# Substitutions in a nanobody directed at an XRE family transcriptional regulator

The nanobody covers a largely helical surface of its target, a transcriptional regulator of the XRE family. Two tyrosines and a leucine offer nonpolar packing there, alongside arginines and short stretches of loop.

Target sequence: MLWKNIERILAEKNFSVYRLALNAGLDPAMLYRLRDGKVKDLHFETVKKIAKALDVSLNELAKS

Starting nanobody sequence: DVQLVESGGGLVQAGGSLRLSCAASGFTVSSSDLYWGRQAPGKGREWVSGINGGSDLKAYASSVKGRFTISRDNAKNTLYLQMNNLKPEDTALYYCAKVEEYGRWTFEYWGQGTQVTVSS

Co-folded model of the target and the binder:
Amino acid sequence: MLWKNIERILAEKNFSVYRLALNAGLDPAMLYRLRDGKVKDLHFETVKKIAKALDVSLNELAKS
Amino acid sequence: DVQLVESGGGLVQAGGSLRLSCAASGFTVSSSDLYWGRQAPGKGREWVSGINGGSDLKAYASSVKGRFTISRDNAKNTLYLQMNNLKPEDTALYYCAKVEEYGRWTFEYWGQGTQVTVSS
């Protein structure tokens, strides 16, 4: 699951959801909705921004 | 007690500029995640721009990027929004907000807002 991978990496880096959103140039509400289970997936371009902001590969975010 | 008081709103012609201020008390601005939001009549709230505590990370909604600038003055506990090249669609009640995250929960504190009206 995309959120599960994001959550794990946030914990490893001690980042908040808000900090990730700002670093990725995203509306924090988008990430809060993903965290809260109100959406399942994000557009590919958004996933790329998250990967860059977390300094991880797309493969790391895409693991199942 | 967290308090956020917005000011600087007004009536301005399209293409004009305004600078909004948010005076904060009850917490330290320099360590706080803060944002500006807005709500146009009959519409839901829209996130406009955010700034994080302790660093120079800033982000903008696509509708305002290049026209608006978020900043803060930590010595004055004040958050700012410089709004340039204003358009009628920018007409809204603008409010500042403080974000706290606690586990899976997000808490937000909002000010009363300041009205911005942009005439064509």
């Amino acid at each position: 699951m995309l959120w599960k991978n994001i959550e794990r990496i946030l914990a490893e880096k001690n980042f908040s959801v808000y900090r990730l959103a700002l670093n990725a140039g995203l509306d924090p509400a988008m990430l809060y909705r993903l965290r809260d289970g109100k959406v399942k997936d994000l557009h590919f371009e958004t996933v790329k921004k998250i990967a860059k902001a977390l300094d991880v590969s797309l493969n790391e975010l895409a693991k199942s | 007690d967290v308090q956020l008081v917005e000011s600087g709103g007004g009536l301005v012609q399209a293409g004009g500029s305004l600078r909004l201020s948010c005076a904060a008390s009850g917490f330290t601005v320099s360590s706080s995640d803060l944002y500006w939001g807005r709500q146009a009549p009959g519409k839901g709230r829209e996130w406009v721009s955010g700034i994080n505590g302790g660093s120079d990370l800033k982000a903008y909604a696509s509708s305002v990027k290049g026209r608006f600038t978020i900043s803060r003055d930590n010595a004055k506990n004040t958050l700012y929004l410089q709004m340039n090249n204003l358009k009628p669609e920018d007409t809204a009640l603008y409010y500042c907000a403080k974000v706290e995250e606690y586990g899976r929960w997000t808490f937000e504190y909002w000010g009363q807002g300041t009205q911005v009206t942009v005439s064509s």

All structures and binding outcomes here are computed predictions, not measurements. Numbering is sequential along each chain and follows no antibody scheme. Each trial alters the nanobody that ranks best so far, called the reference.

## N52L

In CDR2, N52 rests against target L22. The predicted affinity of the N52L variant, set against the starting design, comes out ahead, and it becomes the reference. L52 packs against target Y18 and R19, while binder W47 gains packing with target L22 and binder E101 with target Y32. Leucine probably suits the tyrosine ring and the arginine's aliphatic stem better than a polar amide does.

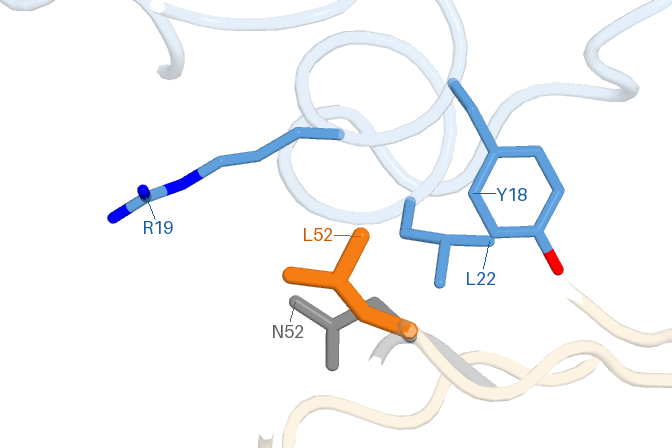
N52L with target Y18, R19 and L22, showing the old side chain in gray, the new in orange and target residues in blue. These views use one predicted model apiece and draw its polar contacts as dashes; only those that persist from model to model count as bonds in the text.

## G103K

G103, in CDR3, only grazes target R35. After G103K, the nanobody is predicted to bind about as before, and the reference stands. The lysine finds no lasting partner and may point into solvent.

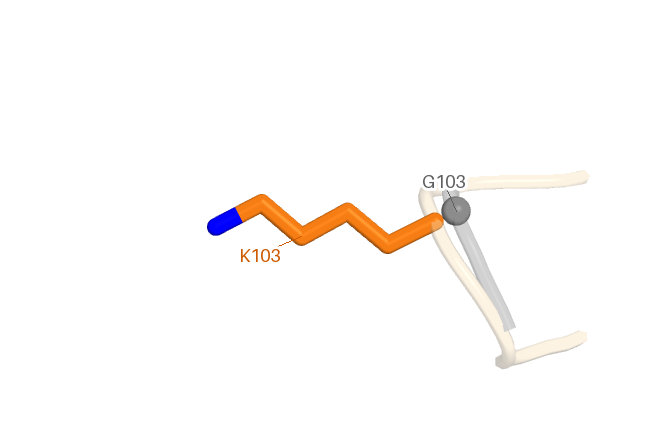
G103K, with no target residue near enough to draw.

## E101D

E101 of CDR3 hydrogen-bonds to target Y32 and the backbone of target V17 and Y18, and packs against V17 and Y32. E101D yields a looser predicted binder and is dropped. Aspartate keeps the backbone bonds and touches target S16, but loses the V17 packing and all contact with Y32. One methylene shorter, it apparently cannot span both sites.

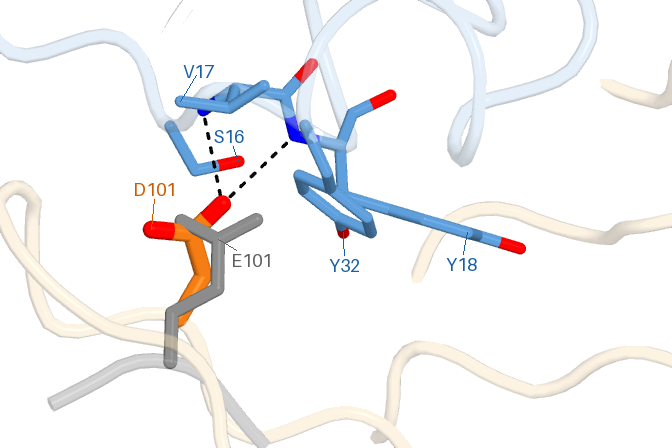
E101D with target S16, V17, Y18 and Y32.

## V99F

V99, in CDR3, lies against target Y18. The affinity prediction for V99F is a steep decline from the reference, so valine stays. No reliable bound arrangement emerges, which suggests that the space beside Y18 cannot take a phenyl ring.

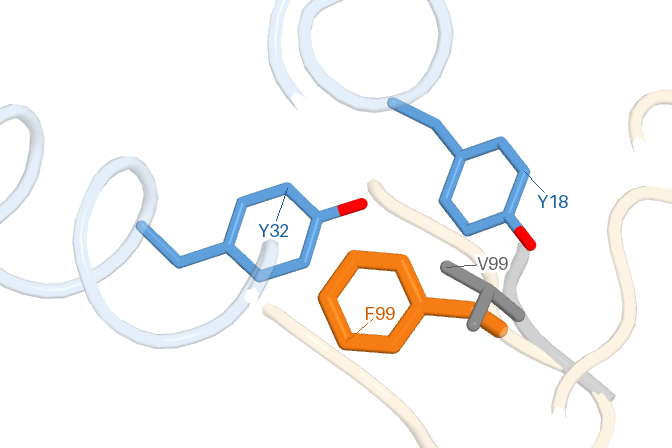
V99F laid onto the reference pose, with target Y18 and Y32.

## D33I

D33 of CDR1 also packs against target Y18. Given D33I, the nanobody is expected to bind far worse, and the substitution is discarded. The variant cannot be placed on the target with confidence. A branched side chain may fit poorly, or the carboxylate may help shape the loop.

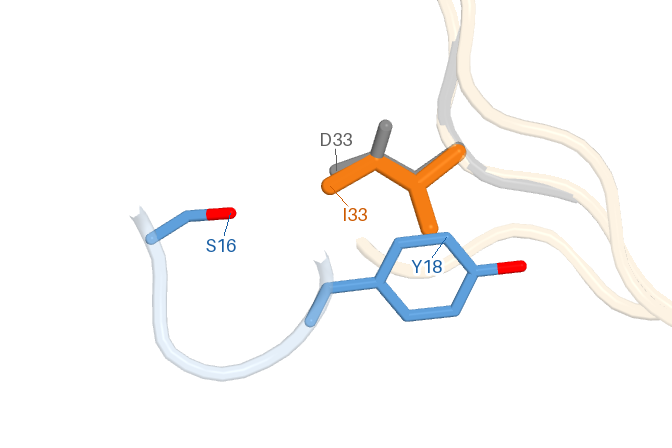
D33I laid onto the reference pose, with target S16 and Y18.

## G50M

G50, in CDR2, lightly brushes target Y18 and L22. G50M is predicted to make the nanobody a much looser binder, and glycine is retained. No dependable complex results, perhaps because the target approaches too closely here to admit a long side chain.

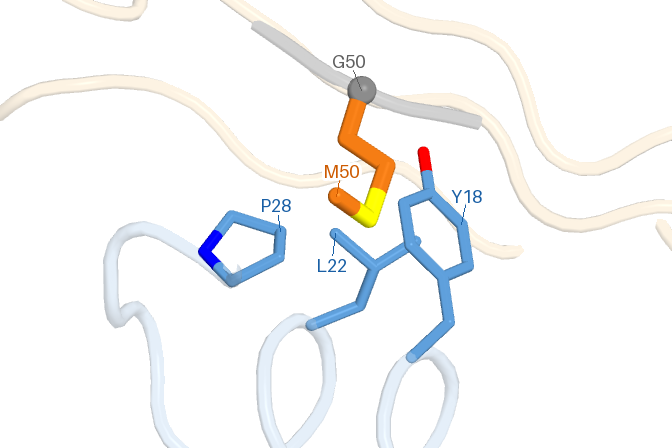
G50M laid onto the reference pose, with target Y18, L22 and P28.

## T106I

T106 of CDR3 packs against target Y32 and hydrogen-bonds to target R35. The modelled affinity of T106I falls behind that of the reference, which stays in place. Isoleucine touches both residues but cannot form the hydrogen bond, and binder R104 now sits near the similarly charged R35. Both the lost bond and the repulsion may contribute.

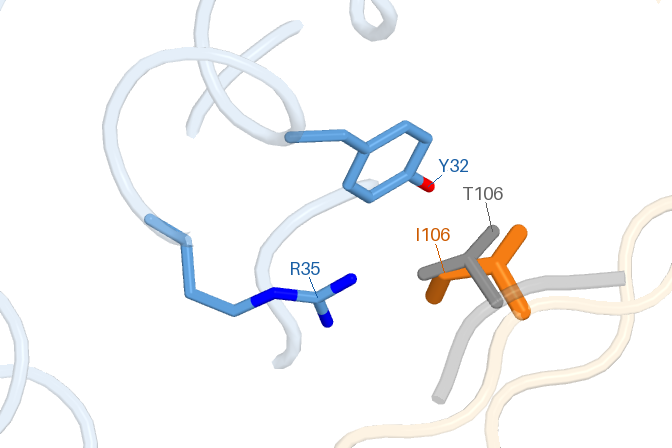
T106I with target Y32 and R35.

## G50E/A59Y

Within CDR2, G50 skims target Y18 and L22, and A59 rests on L22. After G50E/A59Y, the nanobody is expected to bind far more loosely, and neither substitution is kept. The variant has no credible binding mode. Crowding near L22 is plausible, although this trial cannot divide the effect between the two positions.

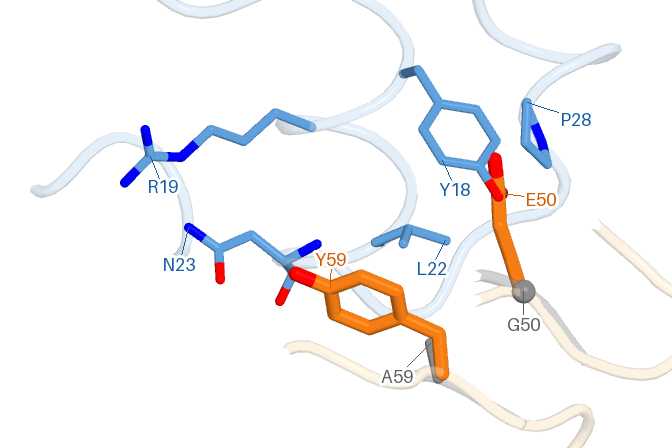
G50E/A59Y laid onto the reference pose, with target Y18, R19, L22, N23 and P28.

## T106A

T106A trims the threonine that contacts target Y32 and R35. It yields a much looser predicted binder and is set aside. No convincing complex is obtained. Since isoleucine keeps the packing and costs less, threonine probably contributes through both its bulk and its hydroxyl.

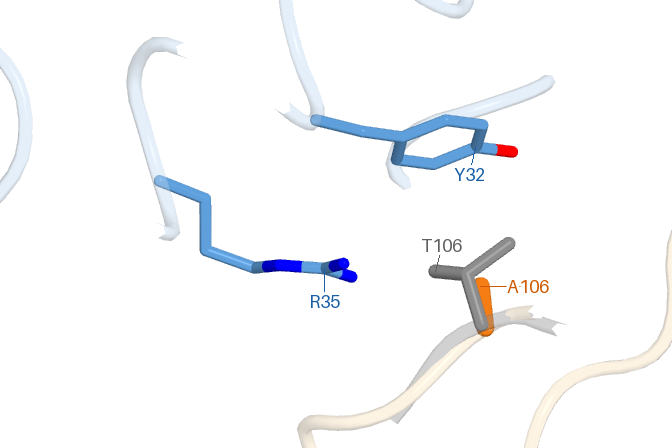
T106A laid onto the reference pose, with target Y32 and R35.

## L52F

L52 packs against target Y18 and R19. For L52F, computed affinity drops sharply, so leucine remains. The variant's placement is uncertain. Taken with the asparagine result, this suggests that position 52 favors a nonpolar side chain within limits of size or shape.

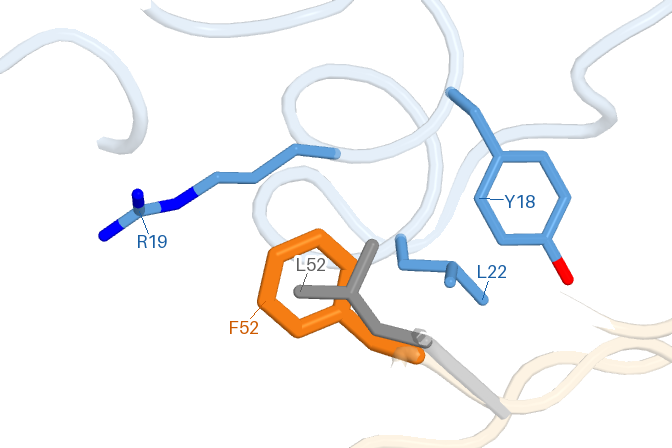
L52F with target Y18, R19 and L22.

## A59I

The methyl group of A59 meets target L22. With A59I, the nanobody is predicted to bind much worse, and alanine stays. The model settles on no trustworthy arrangement, probably because this contact leaves little room for a larger residue.

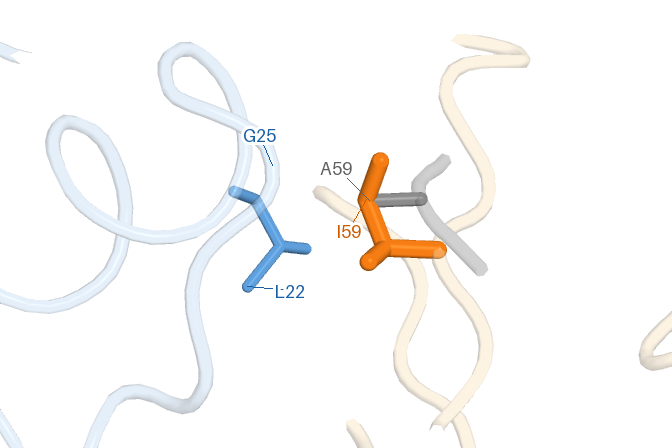
A59I with target L22 and G25.

## S30R

S30, in CDR1, has no persistent contact with the target. S30R leaves predicted binding neither appreciably tighter nor looser, and the reference is unchanged. Arginine also fails to engage the target, consistent with a position outside the interface.

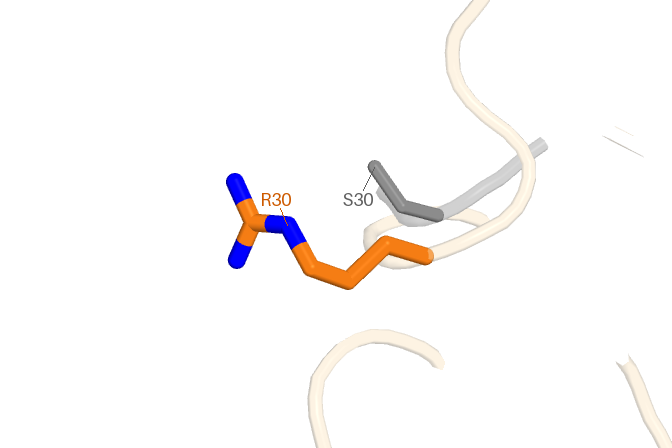
S30R, with no target residue within drawing range.

## L34F

L34 of CDR1 hydrogen-bonds to target Y18 through its backbone. The computed affinity of L34F comes out behind the reference, and the substitution is not kept. The backbone bond survives, but binder W47 loses its packing against target L22. The larger ring may act indirectly, by shifting neighboring parts of the nanobody.

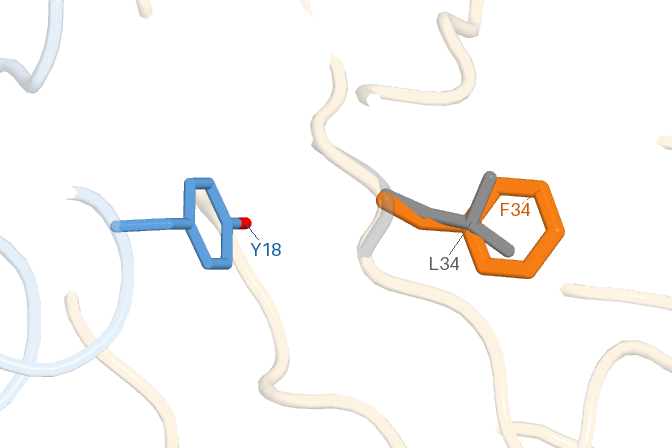
L34F with target Y18.

## K58T/W105T

K58 in CDR2 makes no sustained target contact, and W105 in CDR3 just reaches target R35. After K58T/W105T, the nanobody is predicted to bind more tightly, and this variant becomes the reference. T58 remains unengaged, while T105 still only grazes R35. The contacts do not explain the gain, and neither substitution can be credited alone.

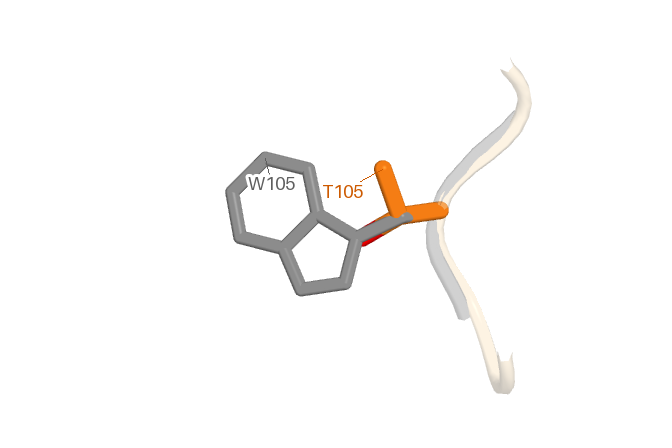
W105T, with no target residue close enough to show.

## G50V/L57H

G50 lightly touches target Y18 and L22, while L57, also in CDR2, packs against target L22 and N23. G50V/L57H yields a far looser binder in the model and is rejected. No well-defined complex emerges. Crowding at position 50 would agree with G50M, though losing the leucine's packing could also matter.

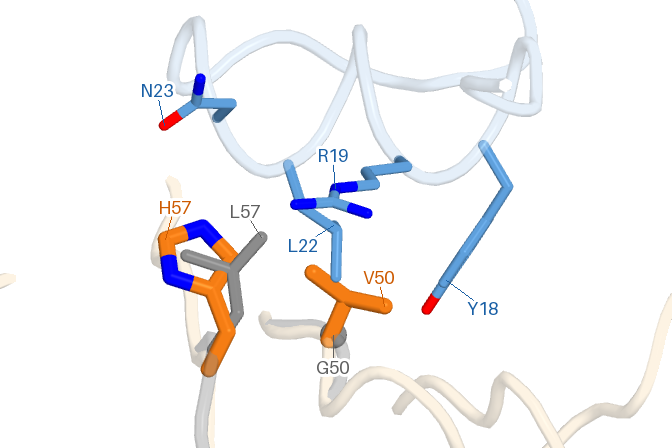
G50V/L57H laid onto the reference pose, with target Y18, R19, L22 and N23.

## F107T

F107, in CDR3, forms no stable contact with the target. The affinity prediction for F107T is an improvement, and it is carried forward as the reference. T107 does not engage the target either, so direct contacts offer no explanation. An effect on the conformation of CDR3 is possible.

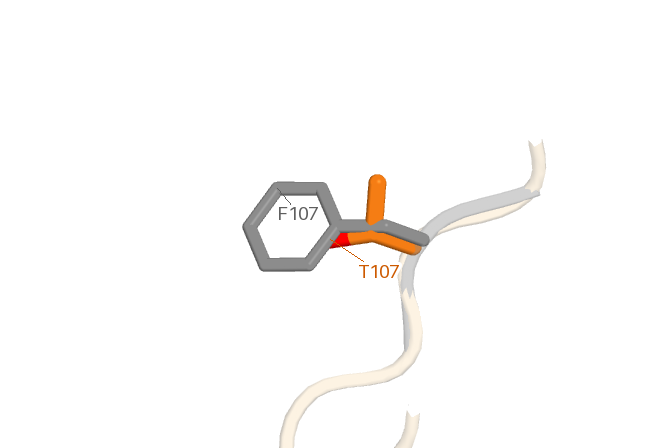
F107T, with no target residue near enough to appear.

## G50F/L52N

G50 brushes target Y18 and L22, and L52 lies against target Y18 and R19. G50F/L52N is expected to make the nanobody a much looser binder, so the reference holds. The variant cannot be positioned reliably. Because the starting design forms a modelled complex with N52, the ring at position 50 is the likelier main cause, although it is not tested alone.

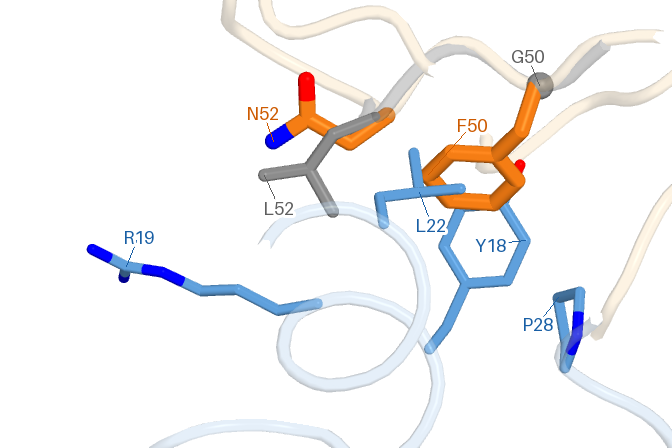
G50F/L52N laid onto the reference pose, with target Y18, R19, L22 and P28.

## N52L/K58T/W105T/F107T

The best design overall carries these four substitutions. Its predicted binding is far better than that of the start, and its interface is modelled with moderate confidence.

Final sequence: DVQLVESGGGLVQAGGSLRLSCAASGFTVSSSDLYWGRQAPGKGREWVSGILGGSDLTAYASSVKGRFTISRDNAKNTLYLQMNNLKPEDTALYYCAKVEEYGRTTTEYWGQGTQVTVSS

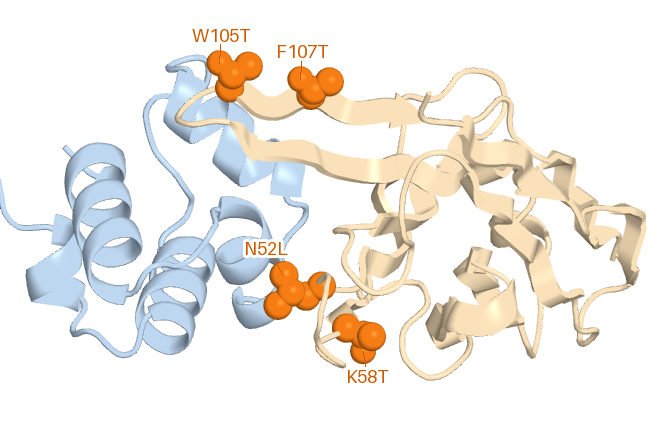
The whole final complex, with the target in pale blue, the nanobody in pale orange and side chains that differ from the start as orange spheres.

The predictions favor a binder that closely surrounds target Y18, with packing from binder D33, L52 and V99 and hydrogen bonds from the backbones of binder L34 and I51. Binder L57, A59 and framework W47 cover target L22, and W47 extends over target L26, D27 and P28. In CDR3, glutamate at 101 has the reach to join the target backbone to target Y32, while threonine at 106 combines packing on Y32 with a hydrogen bond to target R35. The backbone of binder R104 also bonds to R35.

Fit appears to matter more than added nonpolar surface. The models prefer glycine at binder position 50, alanine at 59, aspartate at 33 and leucine at 52. They disfavor phenylalanine at 34, 52 or 99, a shorter acid at 101 and loss of the hydroxyl at 106. Outside the main contacts, positive charge at 30 or 103 brings no clear benefit, whereas threonines at 58 and 105 together, and at 107, are favored for reasons the contacts leave open.